# Minibinder design against a Corynebacterium histidine kinase

Target sequence: MGTTDTLKPLTIQRAKDVFAKQGWQYDDAGEFSIRSGFAGIGLEISHIEPNVNVISTVAVDSIGQDRYEEVREWVEQYNYTKAYPTVTALKDANRGITALGVAYSMPGHWGYTDAQFESHVLTGIQGVVAASRDFLAAFAPQVLQQIDAMAQQG

Starting binder: SKLSDEEIEKELRKLFKKYMKNGVNEKLLKEILKFIKAERKESEPRFDEDNGVIVFYDKDGNLVHYIPLYLFQ

Modelled complex:
Amino acid sequence: MGTTDTLKPLTIQRAKDVFAKQGWQYDDAGEFSIRSGFAGIGLEISHIEPNVNVISTVAVDSIGQDRYEEVREWVEQYNYTKAYPTVTALKDANRGITALGVAYSMPGHWGYTDAQFESHVLTGIQGVVAASRDFLAAFAPQVLQQIDAMAQQG
Amino acid sequence: SKLSDEEIEKELRKLFKKYMKNGVNEKLLKEILKFIKAERKESEPRFDEDNGVIVFYDKDGNLVHYIPLYLFQ
Repeated sequence: MGTTDTLKPLTIQRAKDVFAKQGWQYDDAGEFSIRSGFAGIGLEISHIEPNVNVISTVAVDSIGQDRYEEVREWVEQYNYTKAYPTVTALKDANRGITALGVAYSMPGHWGYTDAQFESHVLTGIQGVVAASRDFLAAFAPQVLQQIDAMAQQG
Repeated sequence: SKLSDEEIEKELRKLFKKYMKNGVNEKLLKEILKFIKAERKESEPRFDEDNGVIVFYDKDGNLVHYIPLYLFQ
């Protein structure tokens, strides 16, 4: 038994509590969401009752719309071979680019204990960051190199 | 060209009918509409019927967020 085994509804405050425990920074993004970043990947954690979702959108200018079908094929293989997160090829017609949507859902119909909630948030963040970075490695490796170089300047 | 509240609800119901196993779940639809209302302070929704997703664009037209309906199956 953990310190609490009570099943409680998922809320955005519980995500904030996990971030505080881990010492992670975040910005409030309105009533239902927070935003943060990990390893150069921006993400949003949002509550849409009864679920909490961890979502990244990876939109870089170097991945043009002409690569949409290539990205869609990569997405198909990623979703076929990975249990999580789920990825989606997105068109951003305004910028003329292909973006990646990355999503991890925490279904909350029955509630989570504190230990379950923390574990799923950590797992979701790790998965979303990994898929986002895998995409950059495949389609825009120089962007990933720039991200990692900036992190080293510290 | 922002979508009206009526247009947003109509488009969301259309996505539910196409992608959700049990059609329109009114409780979930209300929760998604509530999220969209809050998000509209910074961005505008558009509906990608082919992928079953709601995408959000900021005032400069940049894609900044998305919600795939399949997360709520």

All structures and outcomes here are computed predictions, untested at the bench.

## Round 1: Val55Tyr and Phe72Tyr

Together, Val55Tyr and Phe72Tyr leave predicted binding about the same, so the starting design remains the parent. The binder's Tyr55 rests against target Leu90, which valine only grazed, and hydrogen-bonds to the target's Lys91 backbone. Tyr72 keeps phenylalanine's packing on target Ile48 and Asn51 and adds a hydrogen bond to Asn53. Losses elsewhere, including the salt bridge from binder Glu39 to target Arg35, may offset these additions.

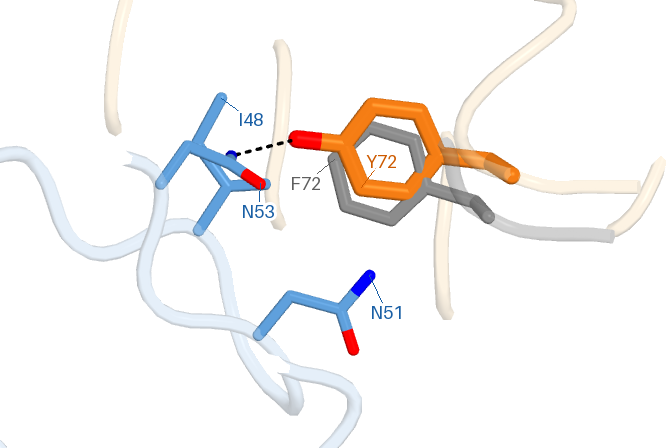
Phe72Tyr, old side chain gray and new one orange, with target Ile48, Asn51 and Asn53 in blue. The close-ups each come from a single predicted structure, whose polar contacts are dashed; a bond that most other predictions lack is treated as absent in the text.

## Round 2: Glu31Tyr and Leu63Asn

Glu31Tyr with Leu63Asn is predicted to diminish binding sharply, and both are dropped. In the parent, Glu31 on the binder's second helix lies against target Glu49, while Leu63 on its third strand nestles among target Thr57, Leu90 and Asp92. The variant cannot be placed reliably on the target, and this round alone cannot tell which replacement is responsible.

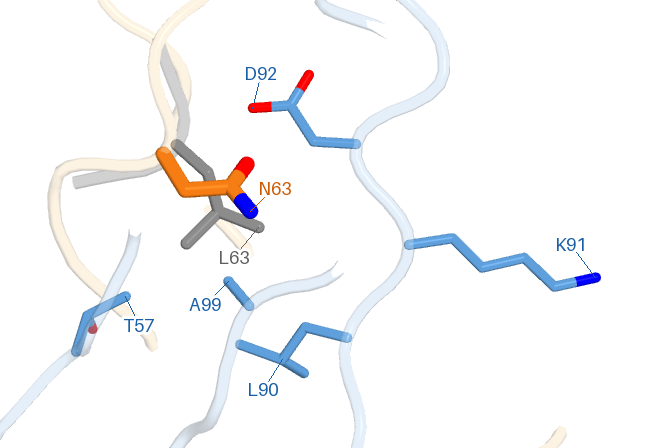
Leu63Asn with target Thr57, Leu90, Lys91, Asp92 and Ala99.

## Round 3: Val55Ala

Val55Ala makes no real difference to predicted binding and is not kept. Valine, on the binder's second strand, only brushes target Leu90, and alanine makes no consistent contact. There was probably little to lose by shortening it.

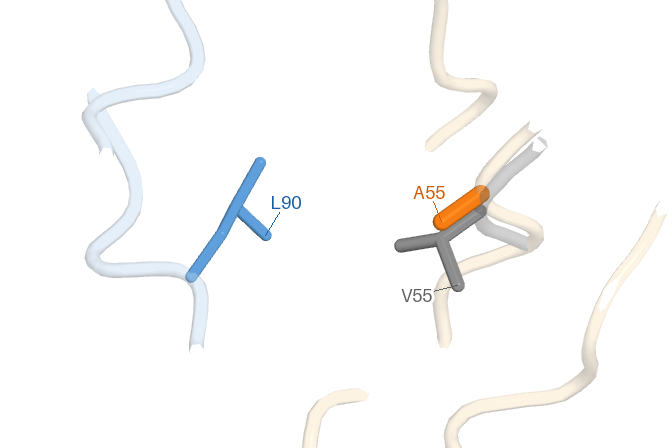
Val55Ala beside target Leu90.

## Round 4: Val64Asn

With Val64Asn, predicted binding holds steady and the parent stays. This third-strand position goes from skimming target Thr57 to skimming Arg35 and Glu44 as well. Such glancing contacts seem to count for little, and a new hydrogen bond from binder Asn51 to target Tyr68 brings no evident benefit.

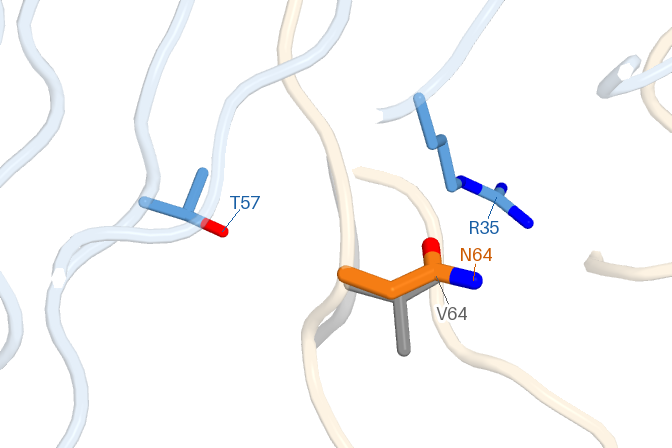
Val64Asn near target Arg35 and Thr57.

## Round 5: Leu63His

Leu63His is predicted to diminish binding severely and is rejected. Leucine's packing against target Thr57, Leu90 and Asp92 gives way to a complex with no dependable arrangement. A flat, polar ring is presumably a poor substitute for an aliphatic side chain here, and this time position 63 alone accounts for the loss.

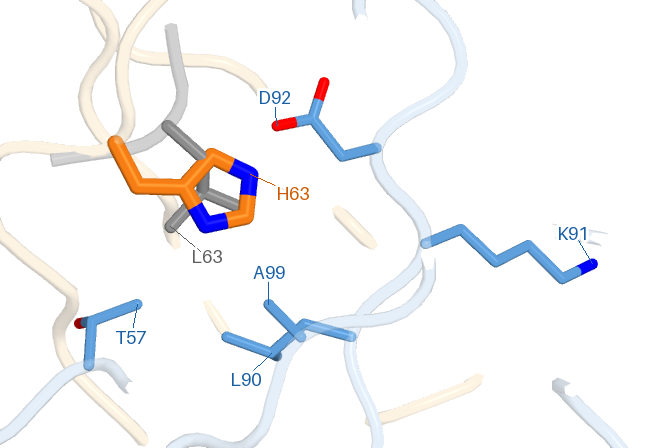
Leu63His among target Thr57, Leu90, Lys91, Asp92 and Ala99.

## Round 6: Lys34Arg and Phe35Leu

A large drop in predicted binding follows Lys34Arg and Phe35Leu, so neither is retained. On the second helix, Arg34 lies against target Phe32 as lysine did. Phe35 spanned target Phe32, Ser46 and Ile48, but leucine reaches only Ile48. The binder's Ala38 and Ile67 also lose their packing. The missing aromatic ring is the likelier cause, although the replacements are not tested separately.

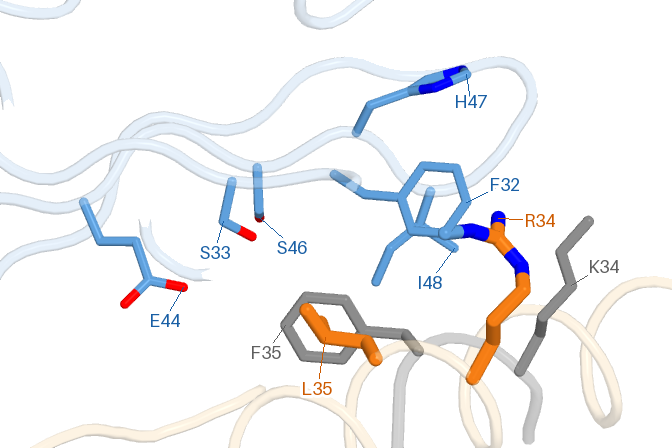
Phe35Leu and Lys34Arg with target Phe32, Ser46, Ile48 and neighboring residues.

## Round 7: Glu39Lys

Glu39Lys is predicted to boost binding, and this variant becomes the parent. On the second helix, glutamate formed a salt bridge with target Arg35 but sat near the like charge of target Glu44. Lysine reverses this, pairing with Glu44 while sitting near Arg35.

Either charge meets both attraction and repulsion, so the contacts alone do not explain the gain. One plausible reading is that binder Glu42 already pairs with Arg35, making position 39 more useful as a partner for Glu44.

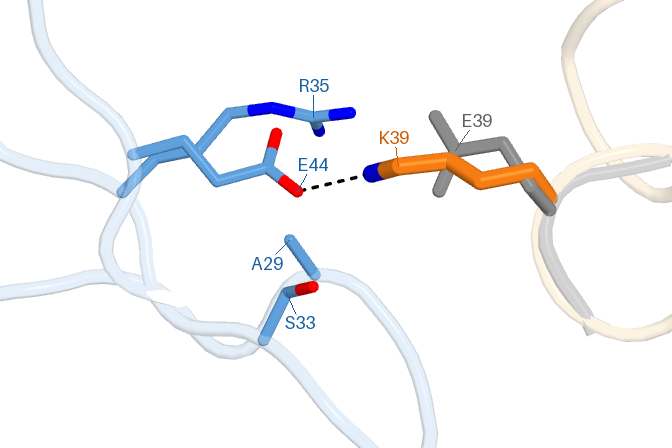
Glu39Lys with target Ala29, Ser33, Arg35 and Glu44.

## Round 8: Lys34Met

Predicted binding is essentially unchanged by Lys34Met, which is set aside. Methionine settles against target Phe32, which lysine only touches lightly in the current parent. The extra nonpolar contact apparently adds little at this helix position.

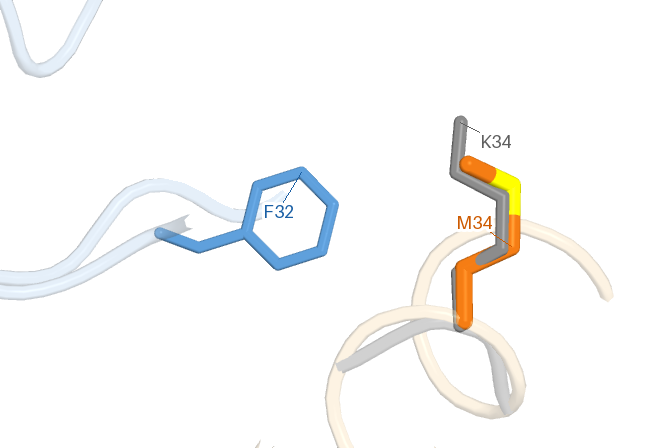
Lys34Met beside target Phe32.

## Round 9: Glu31Met and Val53Ala

The combination of Glu31Met and Val53Ala is predicted to diminish binding and is discarded. Met31 lies against target Glu49 just as glutamate did. On the second strand, Ala53 gives up valine's faint contact with target Thr88 and Leu90. Binder Tyr66 loses its hydrogen bond to the target's Ala103 backbone, though Leu71 gains one to target Ser105. A smaller residue at 53 might support the interface less well, but neither replacement can be singled out.

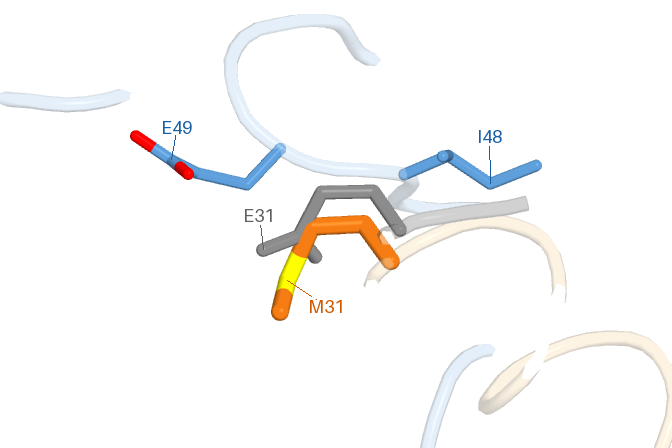
Glu31Met near target Ile48 and Glu49.

## Round 10: Val64Lys

Val64Lys neither boosts nor diminishes predicted binding appreciably, and valine stays. Lysine brushes target Thr57, as valine does, and also Arg35. With asparagine and lysine both tolerated, position 64 looks peripheral to the interface.

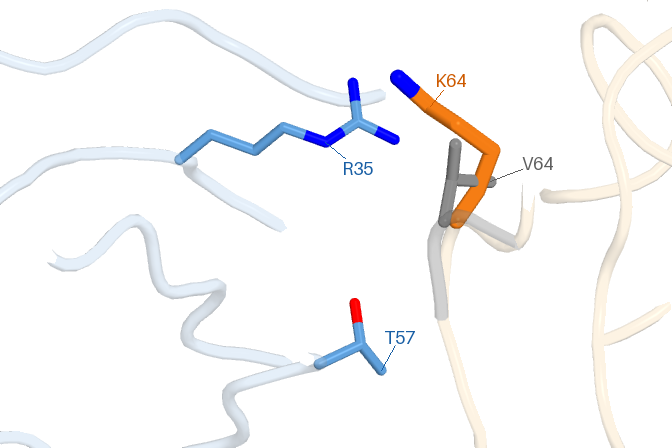
Val64Lys near target Arg35 and Thr57.

## Round 11: Tyr57Glu

Tyr57Glu leaves predicted binding near the parent's level and is not adopted. The tyrosine, on the binder's second strand, hydrogen-bonds to the target's Lys91 backbone and leans on Asn94. Glutamate loses both interactions and brings a negative charge close to target Asp92. That looks unfavorable, but new hydrogen bonds from binder Arg46 to the Lys91 backbone and from binder Asn62 to target Arg95 may compensate.

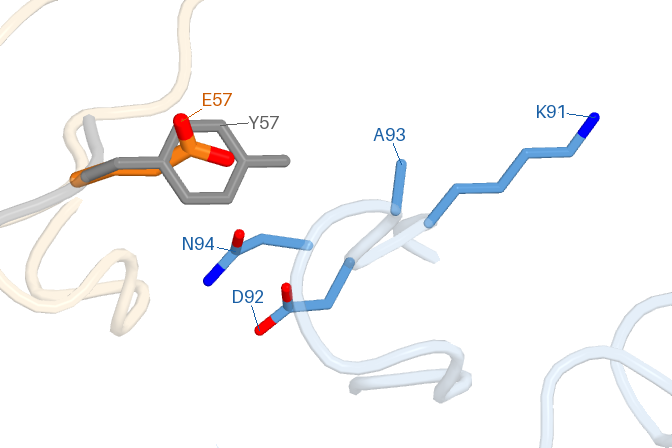
Tyr57Glu alongside target Lys91, Asp92, Ala93 and Asn94.

## Round 12: Lys39Asn and Leu63Ile

Lys39Asn plus Leu63Ile is predicted to diminish binding, so the parent stands. Neutral Asn39 gives up the salt bridge to target Glu44 and merely grazes Ala29, and binder Glu42 loses its bridge to target Arg35. Ile63 keeps leucine's packing on target Thr57, Leu90 and Asp92. The lost charge pairs are the more obvious explanation, though a cost from isoleucine's different branching cannot be excluded.

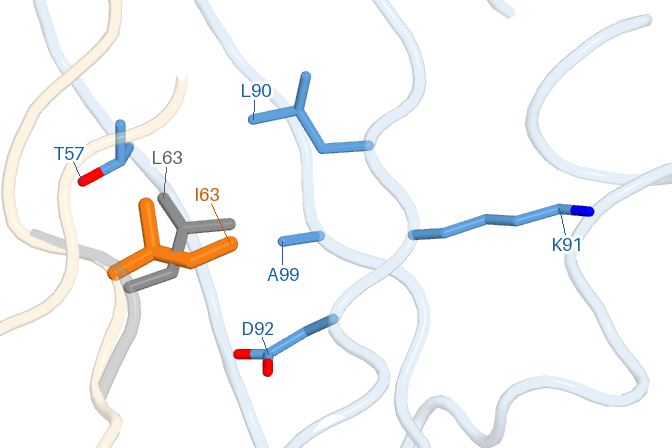
Leu63Ile with target Thr57, Leu90, Lys91, Asp92 and Ala99.

## Round 13: Val55Leu and His65Phe

Val55Leu and His65Phe together are predicted to boost binding, and both go into the new parent. Leu55 sits against target Leu90, as valine does in the outgoing parent. On the third strand, Phe65 takes over histidine's contacts with target Glu44 and Ile55. Nearby, binder Val53 now packs against Leu90, and binder Tyr57 moves its hydrogen bond from the target's Lys91 backbone to Asp92, while Tyr66 and Ile67 lose some packing.

The replaced residues keep their partners, so the gain may come from more hydrophobic side chains covering target Leu90 and Ile55 better. How the credit divides is unknown.

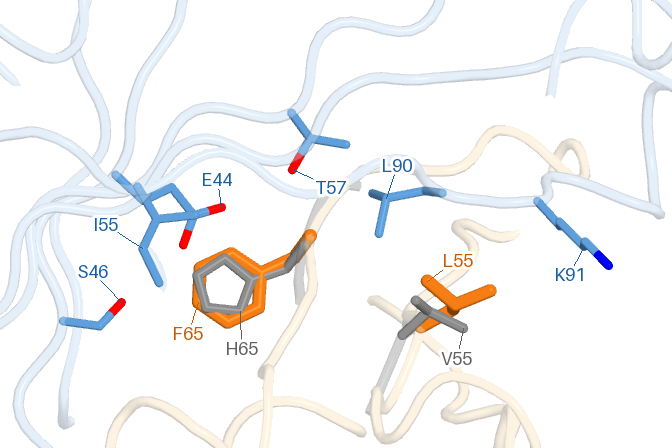
His65Phe and Val55Leu with target Glu44, Ile55, Leu90 and surrounding residues.

## Round 14: Asn62Tyr

Asn62Tyr has no notable effect on predicted binding and is left out. At this third-strand position, asparagine's hydrogen bond to target Arg95 is exchanged for tyrosine packing against the same residue. The two ways of engaging this loop arginine appear roughly equivalent.

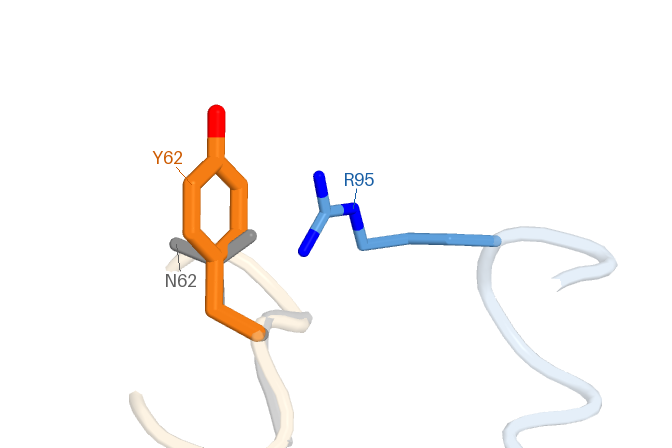
Asn62Tyr beside target Arg95.

## Round 15: Leu71Ile

Predicted binding stays level with Leu71Ile, and the parent is retained. In the binder's terminal loop, leucine rests on target Ala103, whereas isoleucine rests on Ser105. Binder Tyr70 also loses its hydrogen bond to target Thr88, suggesting that this end can shift at little cost.

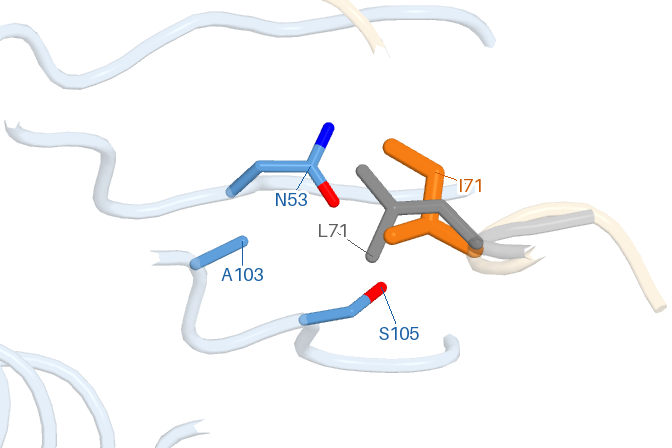
Leu71Ile with target Asn53, Ala103 and Ser105.

## Round 16: Leu63Lys

Leu63Lys is predicted to diminish binding greatly and is not carried forward. Leucine fits against target Thr57, Leu90 and Asp92, but with lysine no trustworthy placement emerges. Asp92 might seem an inviting charge partner, yet the results with lysine, histidine and asparagine all suggest that this spot needs nonpolar packing.

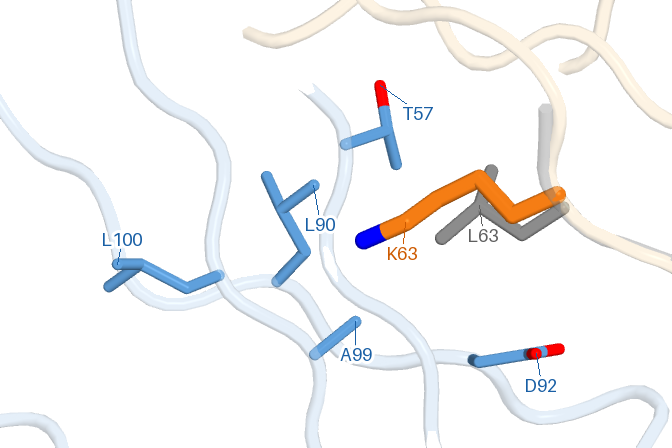
Leu63Lys laid onto the parent's pose, with target Thr57, Leu90, Asp92, Ala99 and Leu100.

## The best design

The best design comes from round 13 and carries Glu39Lys, Val55Leu and His65Phe. It is predicted to bind far better than the starting design, with a confidently modelled interface.

Final binder: SKLSDEEIEKELRKLFKKYMKNGVNEKLLKEILKFIKAKRKESEPRFDEDNGVILFYDKDGNLVFYIPLYLFQ

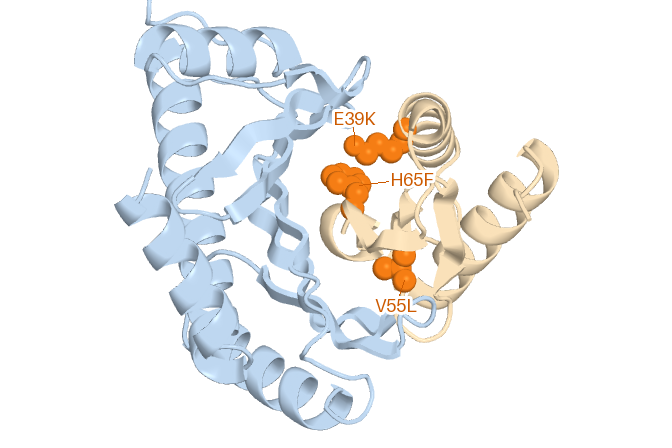
The final complex, target pale blue and binder pale orange, with side chains that differ from the start as orange spheres.

## What this target wants

The predictions favor hydrophobic coverage of the target's strands. Binder position 63 does best with leucine against target Thr57 and Leu90, and Leu55 and Phe65 are favored as a pair over target Leu90 and Ile55. Phe35, spanning target Phe32, Ser46 and Ile48, appears to need its ring. Binder Tyr66 hydrogen-bonds to the target backbone from Gly101 to Ala103 and looks worth keeping, though it is never replaced.

For charge, the predictions favor lysine at binder position 39 facing target Glu44, with binder Glu42 pairing with target Arg35. Binder positions 34, 57, 62, 64 and 71 tolerate the single replacements tried, without gain. The changes to avoid are polar or charged side chains at 63 and, less certainly, shrinking Phe35 or neutralizing Lys39.